Student: The target is a Rieske domain-containing protein from Pseudonocardiaceae: METTRWVATVPFADLARRRRLRVEVDGRPVALFLAGDRVVALDDVCIHKGRSLARGVLWQGRVVCPAHQWAFDPVTGRADGRDECQPVHDVRVVDGVIHVDALPRTQEEN

The starting design is a 68-residue minibinder: GPGYKLELIEQFVYPKDKNIYFFIFRKTDKDGDTDYDAVFNKKTGTVTSTVEDEEIKKVIEEIIKALQ

Modelled complex:
């Protein structure tokens, strides 16, 4: 049995203007990025050295950390060239508001 | 002035290719903040960006090239 915990965060229009935003989801910072018209969500605290991913960029399909050489697949959270994964979260847009599942996606299903 | 403020808020090199530089600019006007991403490729000398307004695009390109 799968469970979810949807948390309303920010309007989609805010993300469209800012391209990336750090939001709090049940006390946990989450980085939102706009990839084309798709919203992706990863834990904001990088698993490598703890830097904020929301201060980086999404470029050529990767979330690039501004401080260290790690880049992440925004759908799977997989760090390029490594076995480690940044926690990622399911998202949905309801009535123009971005909702984030506070429970990170299970890696066994990726 | 032009009715908006434009600031460079983030700049860093792409770790996997040191010819690629990222810039994030923030435009602030009466309607709020809008951020723009720009990429400079040192190997080709080109700037690409998410900016659609041609005047802002030229300003961003001039700023990036002046930083080189």
């Amino acid at each position: 049995m799968e469970t979810t915990r949807w948390v309303a965060t920010v309007p989609f229009a805010d993300l469209a203007r800012r391209r990336r935003l750090r939001v709090e989801v049940d006390g946990r910072p989450v980085a939102l990025f706009l990839a084309g018209d798709r919203v992706v969500a990863l834990d904001d605290v990088c698993i490598h050295k703890g830097r904020s991913l929301a201060r980086g960029v999404l470029w050529q399909g990767r979330v690039v950390c501004p401080a260290h050489q790690w880049a992440f697949d925004p759908v799977t959270g997989r760090a390029d060239g490594r076995d480690e994964c940044q926690p990622v979260h399911d998202v949905r847009v309801v009535d123009g508001v971005i909702h984030v599942d506070a429970l990170p996606r299970t890696q066994e299903e990726n | 002035g032009p009715g908006y403020k434009l600031e460079l808020i983030e700049q860093f090199v792409y770790p996997k290719d040191k010819n690629i530089y990222f810039f994030i600019f923030r435009k602030t006007d009466k309607d709020g903040d809008t951020d723009y991403d720009a990429v400079f490729n040192k190997k080709t000398g080109t700037v690409t960006s998410t900016v659609e307004d041609e005047e802002i695009k030229k300003v961003i390109e001039e700023i990036i090239k002046a930083l080189q």

How does it sit?

Tutor: Every structure and outcome here is a computational prediction, not an assay result. The binder lays a three-stranded sheet against the target. Its Phe12, Tyr14, Ile20, Phe22 and Val39 cover a hydrophobic patch around target Val57, Trp59, Val64 and Pro66. Its third strand pairs with the backbone of target Arg17, while binder Asp35 and Asp37 form salt bridges in the target's run of arginines, Arg17 to Arg20. Binder Glu10 pairs with target Arg55.

Student: Binder Phe12 touches target Gly56, Val57, Val64 and Pro66, Tyr14 touches target Trp59 and Val64, and Val39 also meets Trp59. Is predicted binding worse or better with Phe12Thr + Tyr14Phe + Val39Ile?

Tutor: Far worse, with no reliable placement on the target. Trading a broad ring for small, polar threonine may uncover the patch, though any of the swaps could contribute.

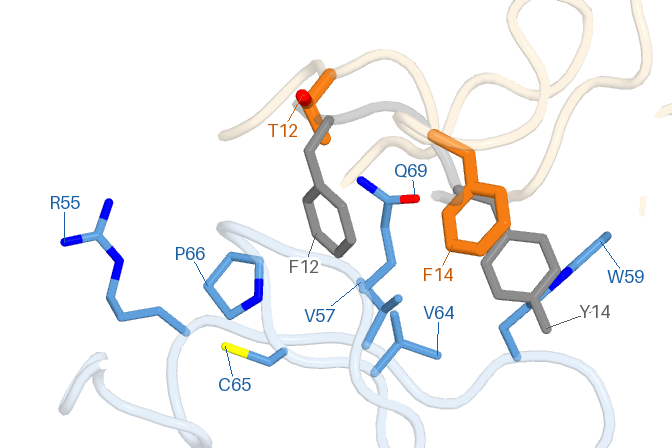
Phe12Thr and Tyr14Phe near target Val57, Trp59, Val64 and Pro66, with old side chains gray, new ones orange and target residues blue. In every panel, a dashed line is a polar contact in that particular model; some don't hold up in repeat predictions, and the text doesn't count them.

Student: Binder Lys16, in a loop, touches target Asp80; Asp37 pairs with target Arg19 and Arg20; Val51 has no regular contact. Would Lys16Phe + Asp37Glu + Val51Ala be expected to raise or lower binding?

Tutor: Raise it, most likely, so this variant becomes the current lead. Phe16 lies against target Gln69, Trp70 and Ala71, and binder Pro15 gains contact with target Ala67 and a backbone hydrogen bond to Gln69. Glu37 keeps the salt bridges, Ala51 stays clear, and binder Ile24 leaves target Val57. A better-seated loop is a plausible cause, but the swaps come together.

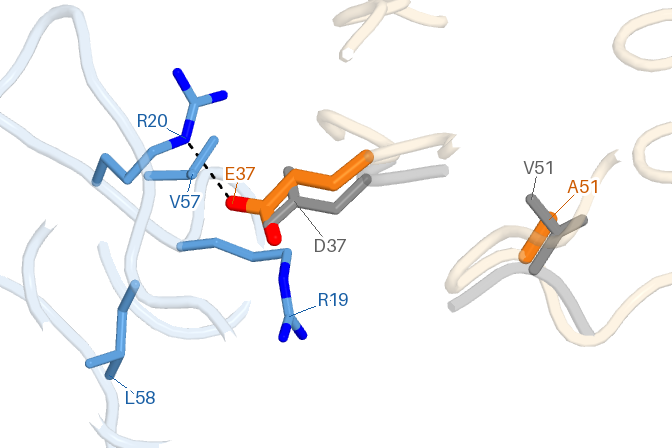
Asp37Glu and Val51Ala, with target Arg19, Arg20, Val57 and Leu58.

Student: Binder Glu10 bridges to target Arg55, and Pro15 now nestles against target Ala67, His68 and Gln69. What's the predicted verdict on Glu10Asp + Pro15Lys?

Tutor: Unfavorable: much weaker binding, and no dependable pose. Proline restricts the backbone, so flexible lysine might loosen the loop, but this variant cannot separate the two swaps.

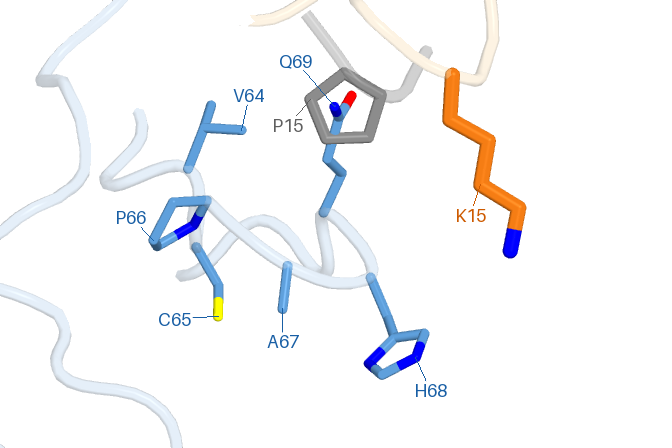
Pro15Lys beside target Ala67, His68 and Gln69.

Student: Binder Phe22 rests on target Val57 and Trp59, and Glu10 still has its bridge. Does Glu10Tyr + Phe22Glu reduce predicted affinity?

Tutor: Yes, it seems to drop sharply, and the binder's position becomes uncertain. Removing the acid beside target Arg55 and putting a charge on the hydrophobic patch could each be costly.

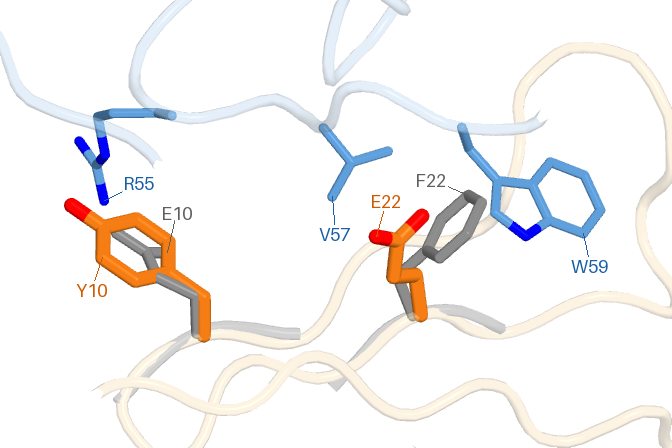
Glu10Tyr and Phe22Glu laid onto the earlier design's pose, with target Arg55, Val57 and Trp59.

Student: Binder Tyr21, in the second strand, and Val59, in the helix, have no lasting contact with the target. Is modelled binding worse or better with Tyr21Lys + Val59Ile?

Tutor: Better, and both carry forward into the current lead. Neither new residue engages the target, so contacts don't explain the gain. An effect on the binder's own fold is possible.

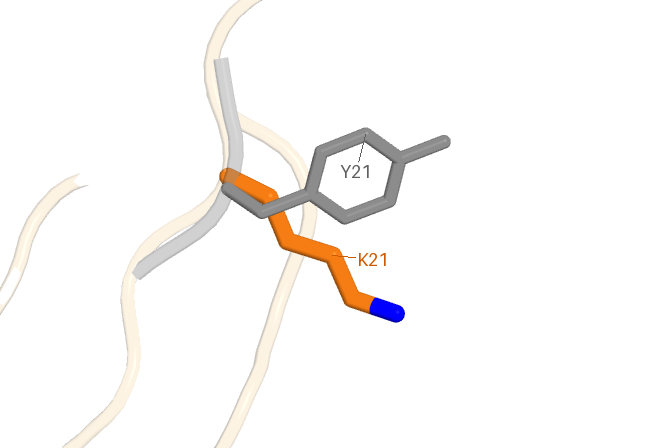
Tyr21Lys, with no target residue close enough to be drawn.

Student: Binder Phe12 covers target Gly56, Val57 and Pro66, and Phe16 covers target Gln69, Trp70 and Ala71. Against the current lead, should we expect Phe12Tyr + Phe16Leu to raise or lower binding?

Tutor: Lower it, most likely by a lot. Tyr12 loses Gly56, Leu16 reaches only Gln69, and binder Pro15 trades target Ala67 for Val64. The added hydroxyl may fit poorly, or leucine may cover too little surface.

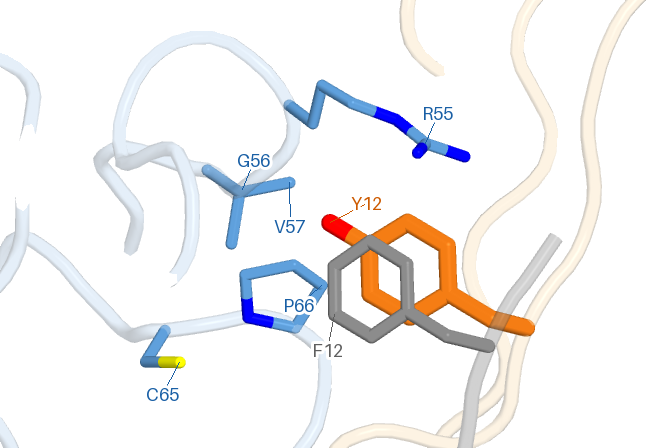
Phe12Tyr near target Gly56, Val57 and Pro66.

Student: Binder Ile20 touches target Trp59, Phe22 touches target Val57 and Trp59, and Asp33 makes a backbone hydrogen bond to target Arg17. What's the computed verdict on Ile20Leu + Phe22Ala + Asp33Glu?

Tutor: Strongly unfavorable, with no trustworthy binding arrangement. As in the Phe22Glu variant, the ring over the patch is gone, which is suggestive, though neither variant isolates it.

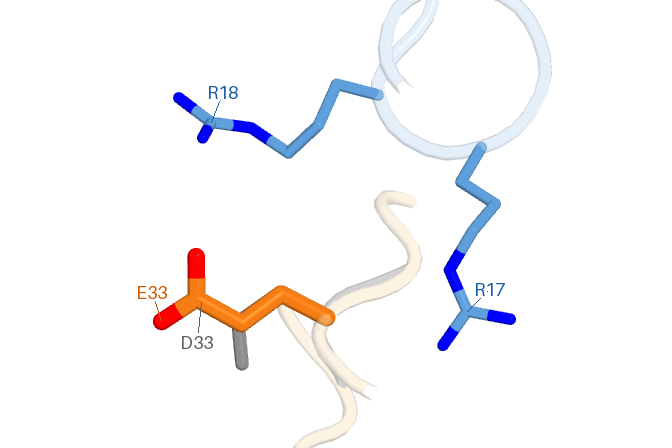
Asp33Glu with target Arg17 and Arg18.

Student: Binder Phe12 and Phe16 sit as before, and Asp29 forms a salt bridge with target Arg17. Does Phe12Leu + Phe16Tyr + Asp29Thr reduce modelled affinity?

Tutor: Yes, it seems to fall steeply. Leu12 trades target Val57 for Val64. Tyr16 hydrogen-bonds to target Asp80 but leaves Gln69 and Trp70, while binder Pro15 loses its hold on target Ala67, His68 and Gln69. Thr29 gives up the salt bridge. The contacts gained apparently cannot make up for these losses.

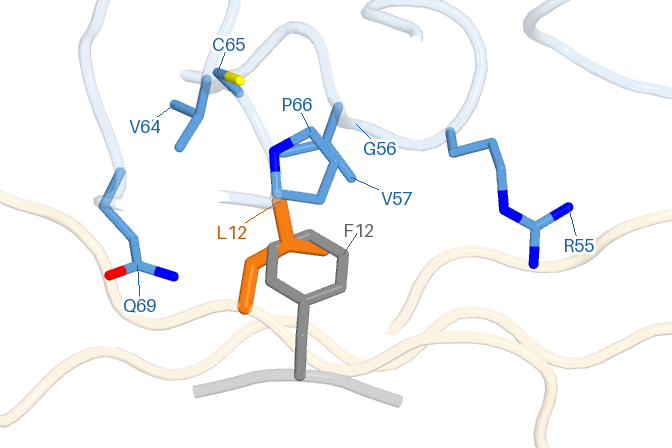
Phe12Leu near target Gly56, Val57, Val64 and Pro66.

Student: Back to binder Glu10 and its bridge to target Arg55. Is predicted binding worse or better with Glu10Asp alone?

Tutor: Better, and it joins the current lead. Asp10 makes the same salt bridge, so the contacts show no clear cause; perhaps the shorter side chain gives up less freedom on binding. This also points to Pro15Lys as the trouble in the earlier pair.

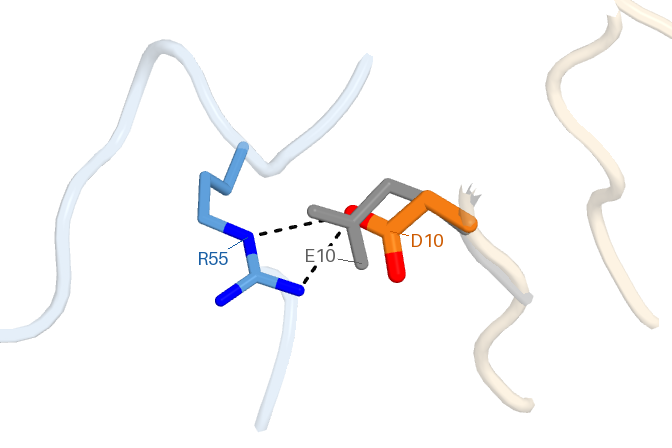
Glu10Asp with target Arg55.

Student: Binder Asp33 has that backbone hydrogen bond to target Arg17. Would Asp33Glu by itself be expected to raise or lower binding?

Tutor: Neither; binding would likely stay about the same, so Asp33 remains. Glu33 bridges to target Arg18 in place of the hydrogen bond. That shifts suspicion for the earlier drop toward Ile20Leu and Phe22Ala.

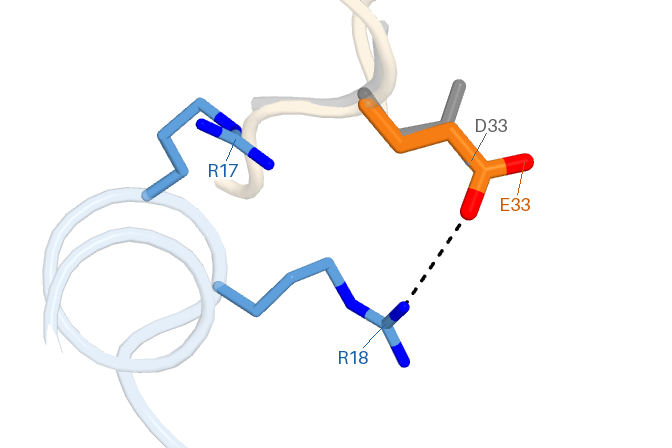
Asp33Glu beside target Arg17 and Arg18.

Student: Binder Glu37 lies against target Arg19 and pairs with both Arg19 and Arg20. What's the predicted verdict on reverting it with Glu37Asp?

Tutor: Indifferent: no real change, and Glu37 stays. Asp37 keeps those contacts, though binder Ile24 loses touch with target Arg20. Either acid seems to serve, so the earlier gain more probably came from Lys16Phe or Val51Ala, with Phe16 the one touching the target.

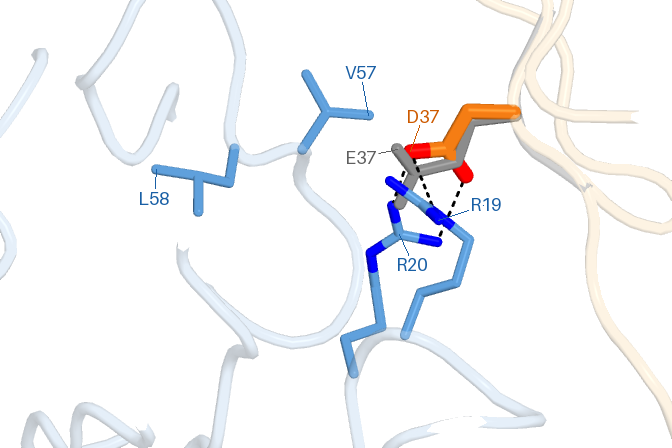
Glu37Asp with target Arg19 and Arg20.

Student: Binder Asp35 pairs backbone to backbone with target Arg17, leans on Arg18, and bridges to Arg18 and Arg20. Does Asp35Gln reduce predicted affinity?

Tutor: Yes, it seems to decrease greatly. Gln35 keeps the backbone pairing and hydrogen-bonds to the backbone of Arg18, but the salt bridges vanish. Since this swap comes alone, it is good evidence that the position wants a negative charge, which a neutral amide cannot supply.

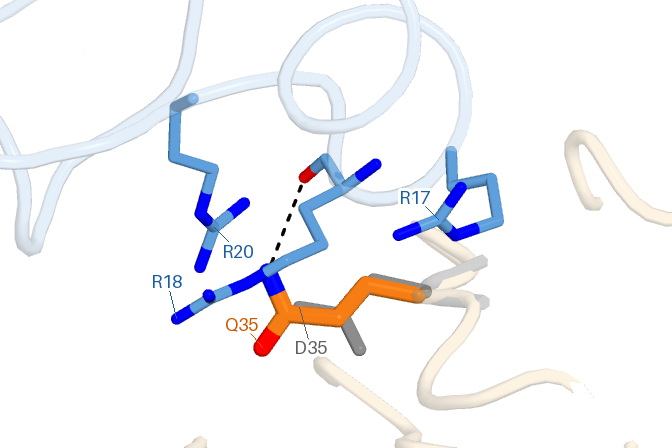
Asp35Gln among target Arg17, Arg18 and Arg20.

Student: Binder Arg26 presses against target Arg18, positive beside positive, and Asp33 bonds to target Arg17. Is computed binding worse or better with Arg26Gln + Asp33Glu?

Tutor: Neither; about unchanged, so the current lead stands. Gln26 only grazes Arg18, while Glu33 bridges to it and keeps the backbone bond to Arg17. Perhaps nearby acids already offset the repulsion, leaving little to gain.

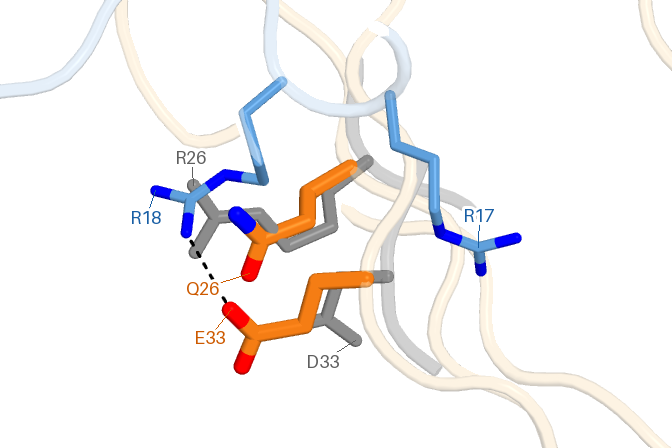
Arg26Gln and Asp33Glu with target Arg17 and Arg18.

Student: Binder Glu54, in the helix, makes no consistent target contact. With Arg26 and Asp33 starting as before, would Arg26Gln + Asp33Glu + Glu54Pro be expected to raise or lower binding?

Tutor: Neither, most likely. Gln26 and Glu33 behave as they just did, binder Thr34 gains some contact with target Arg17, and Pro54 stays off the interface. Proline may be tolerated because it falls near the helix's start.

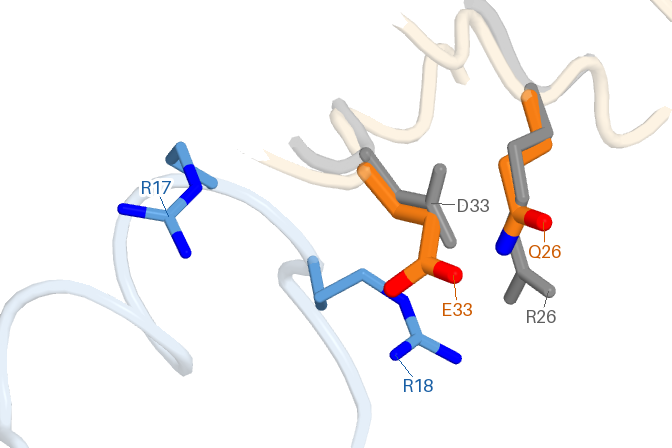
Arg26Gln and Asp33Glu near target Arg17 and Arg18.

Student: Binder Asp31, in a loop, only brushes target Arg17. What's the modelled verdict on Asp31Gln?

Tutor: Indifferent, and it isn't kept. Gln31 is just as marginal, and binder Thr34 again settles against Arg17. Compare Asp35Gln: the same swap appears to cost little when the acid has no salt bridge to lose.

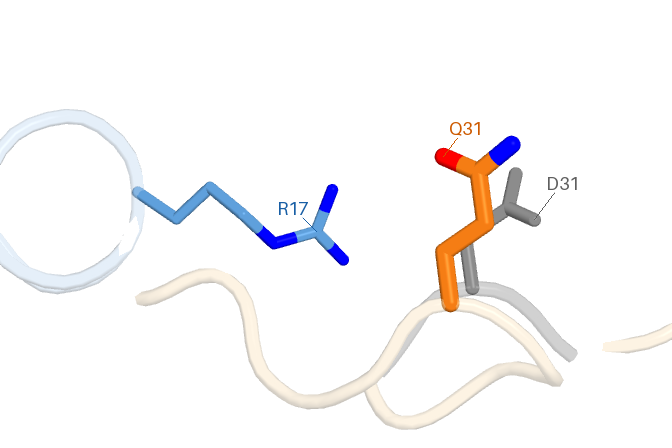
Asp31Gln with target Arg17.

Student: Binder Glu52 is a loop residue with no regular target partner, and Asp33 bonds to target Arg17. Does Asp33Glu + Glu52Lys reduce predicted affinity?

Tutor: No, affinity seems steady, and the current lead stays. Glu33 keeps the backbone bond and adds the bridge to target Arg18. Lys52 stays clear of the target, which probably makes the charge reversal harmless.

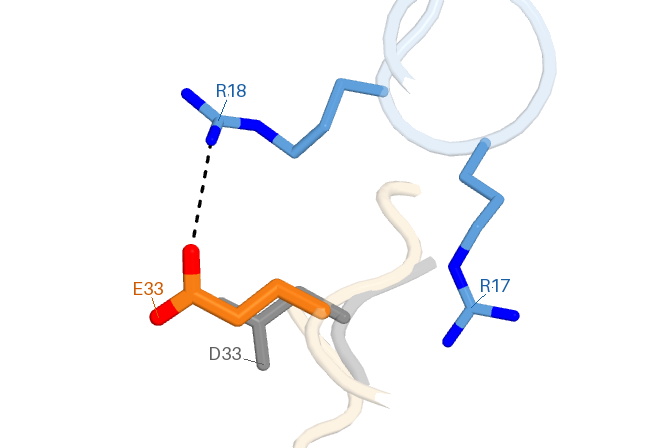
Asp33Glu next to target Arg17 and Arg18.

Student: Binder Asp10 pairs with target Arg55, while Gly32 and Asp33 make backbone hydrogen bonds to target Arg17. Is predicted binding worse or better with Asp10Tyr + Gly32Tyr + Asp33Glu?

Tutor: Far worse, with no convincing pose. Asp33Glu is neutral alone, so the tyrosines are the suspects. One removes the charge facing Arg55; the other replaces a glycine whose flexibility the turn may need.

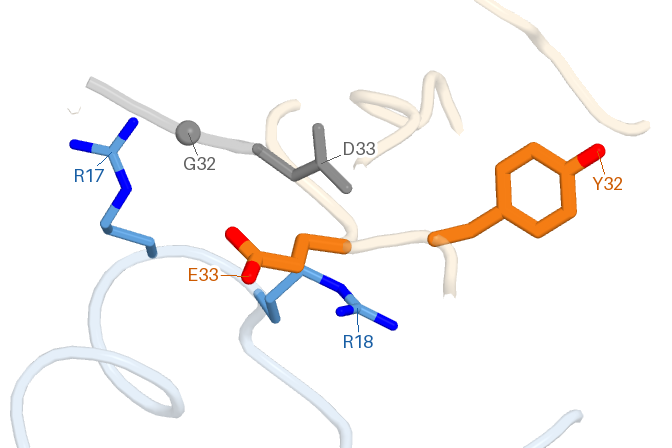
Gly32Tyr and Asp33Glu laid onto the earlier design's pose, with target Arg17 and Arg18.

Student: With binder Asp33 bonded to target Arg17 and Glu54 off the interface, would Asp33Glu + Glu54Pro be expected to raise or lower binding?

Tutor: Neither; it would likely remain about level. Glu33 keeps the backbone bond and reaches target Arg18, and Pro54 has no steady partner. Again the added salt bridge brings no clear benefit, perhaps because binder Asp35 already pairs with that arginine.

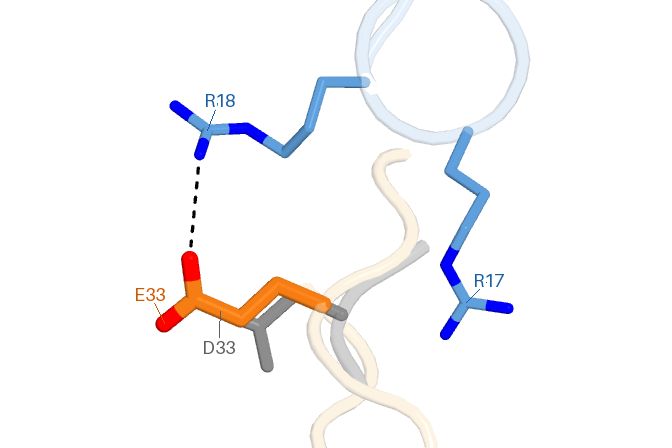
Asp33Glu alongside target Arg17 and Arg18.

Student: Which design comes out best overall?

Tutor: The one carrying Glu10Asp + Lys16Phe + Tyr21Lys + Asp37Glu + Val51Ala + Val59Ile. It is predicted to bind far better than the start, with a confidently modelled interface.

Its sequence is: GPGYKLELIDQFVYPFDKNIKFFIFRKTDKDGDTDYEAVFNKKTGTVTSTAEDEEIKKIIEEIIKALQ

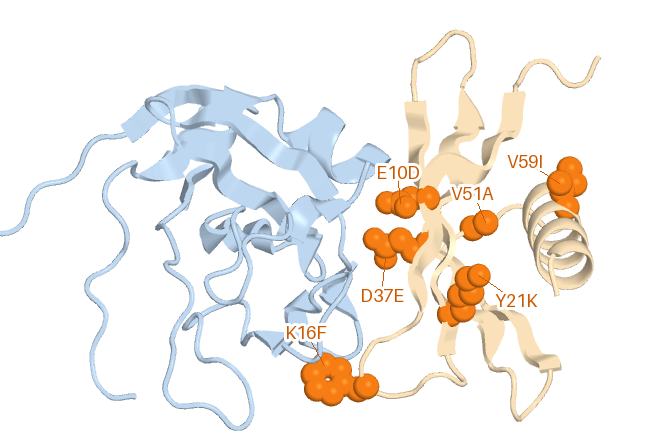
The whole final complex, with the target pale blue, the binder pale orange and side chains that differ from the start as orange spheres.

Student: So what does this target want from a binder?

Tutor: The predictions favor acids facing its arginines and rings over its hydrophobic surface. The clearest cases are binder Asp35, bridging target Arg18 and Arg20, and position 10, where aspartate beats glutamate opposite target Arg55. Either acid suits binder position 37, by target Arg19 and Arg20, and the backbone from binder Gly32 to Asp35 holds target Arg17.

They also favor binder Phe12, Tyr14 and Phe22 over the patch around target Val57, Trp59, Val64 and Pro66, with Pro15 and Phe16 against the target stretch from Ala67 to Ala71. That evidence is less direct, since those swaps come in groups.

What they disfavor is neutralizing binder Asp35, and probably putting tyrosine at position 10, replacing Pro15, or shrinking or adding polarity to the phenylalanines. Swaps tried at binder positions 26, 31, 33, 52 and 54 appear to matter little, so an extra salt bridge or a relieved repulsion does not by itself mean stronger predicted binding.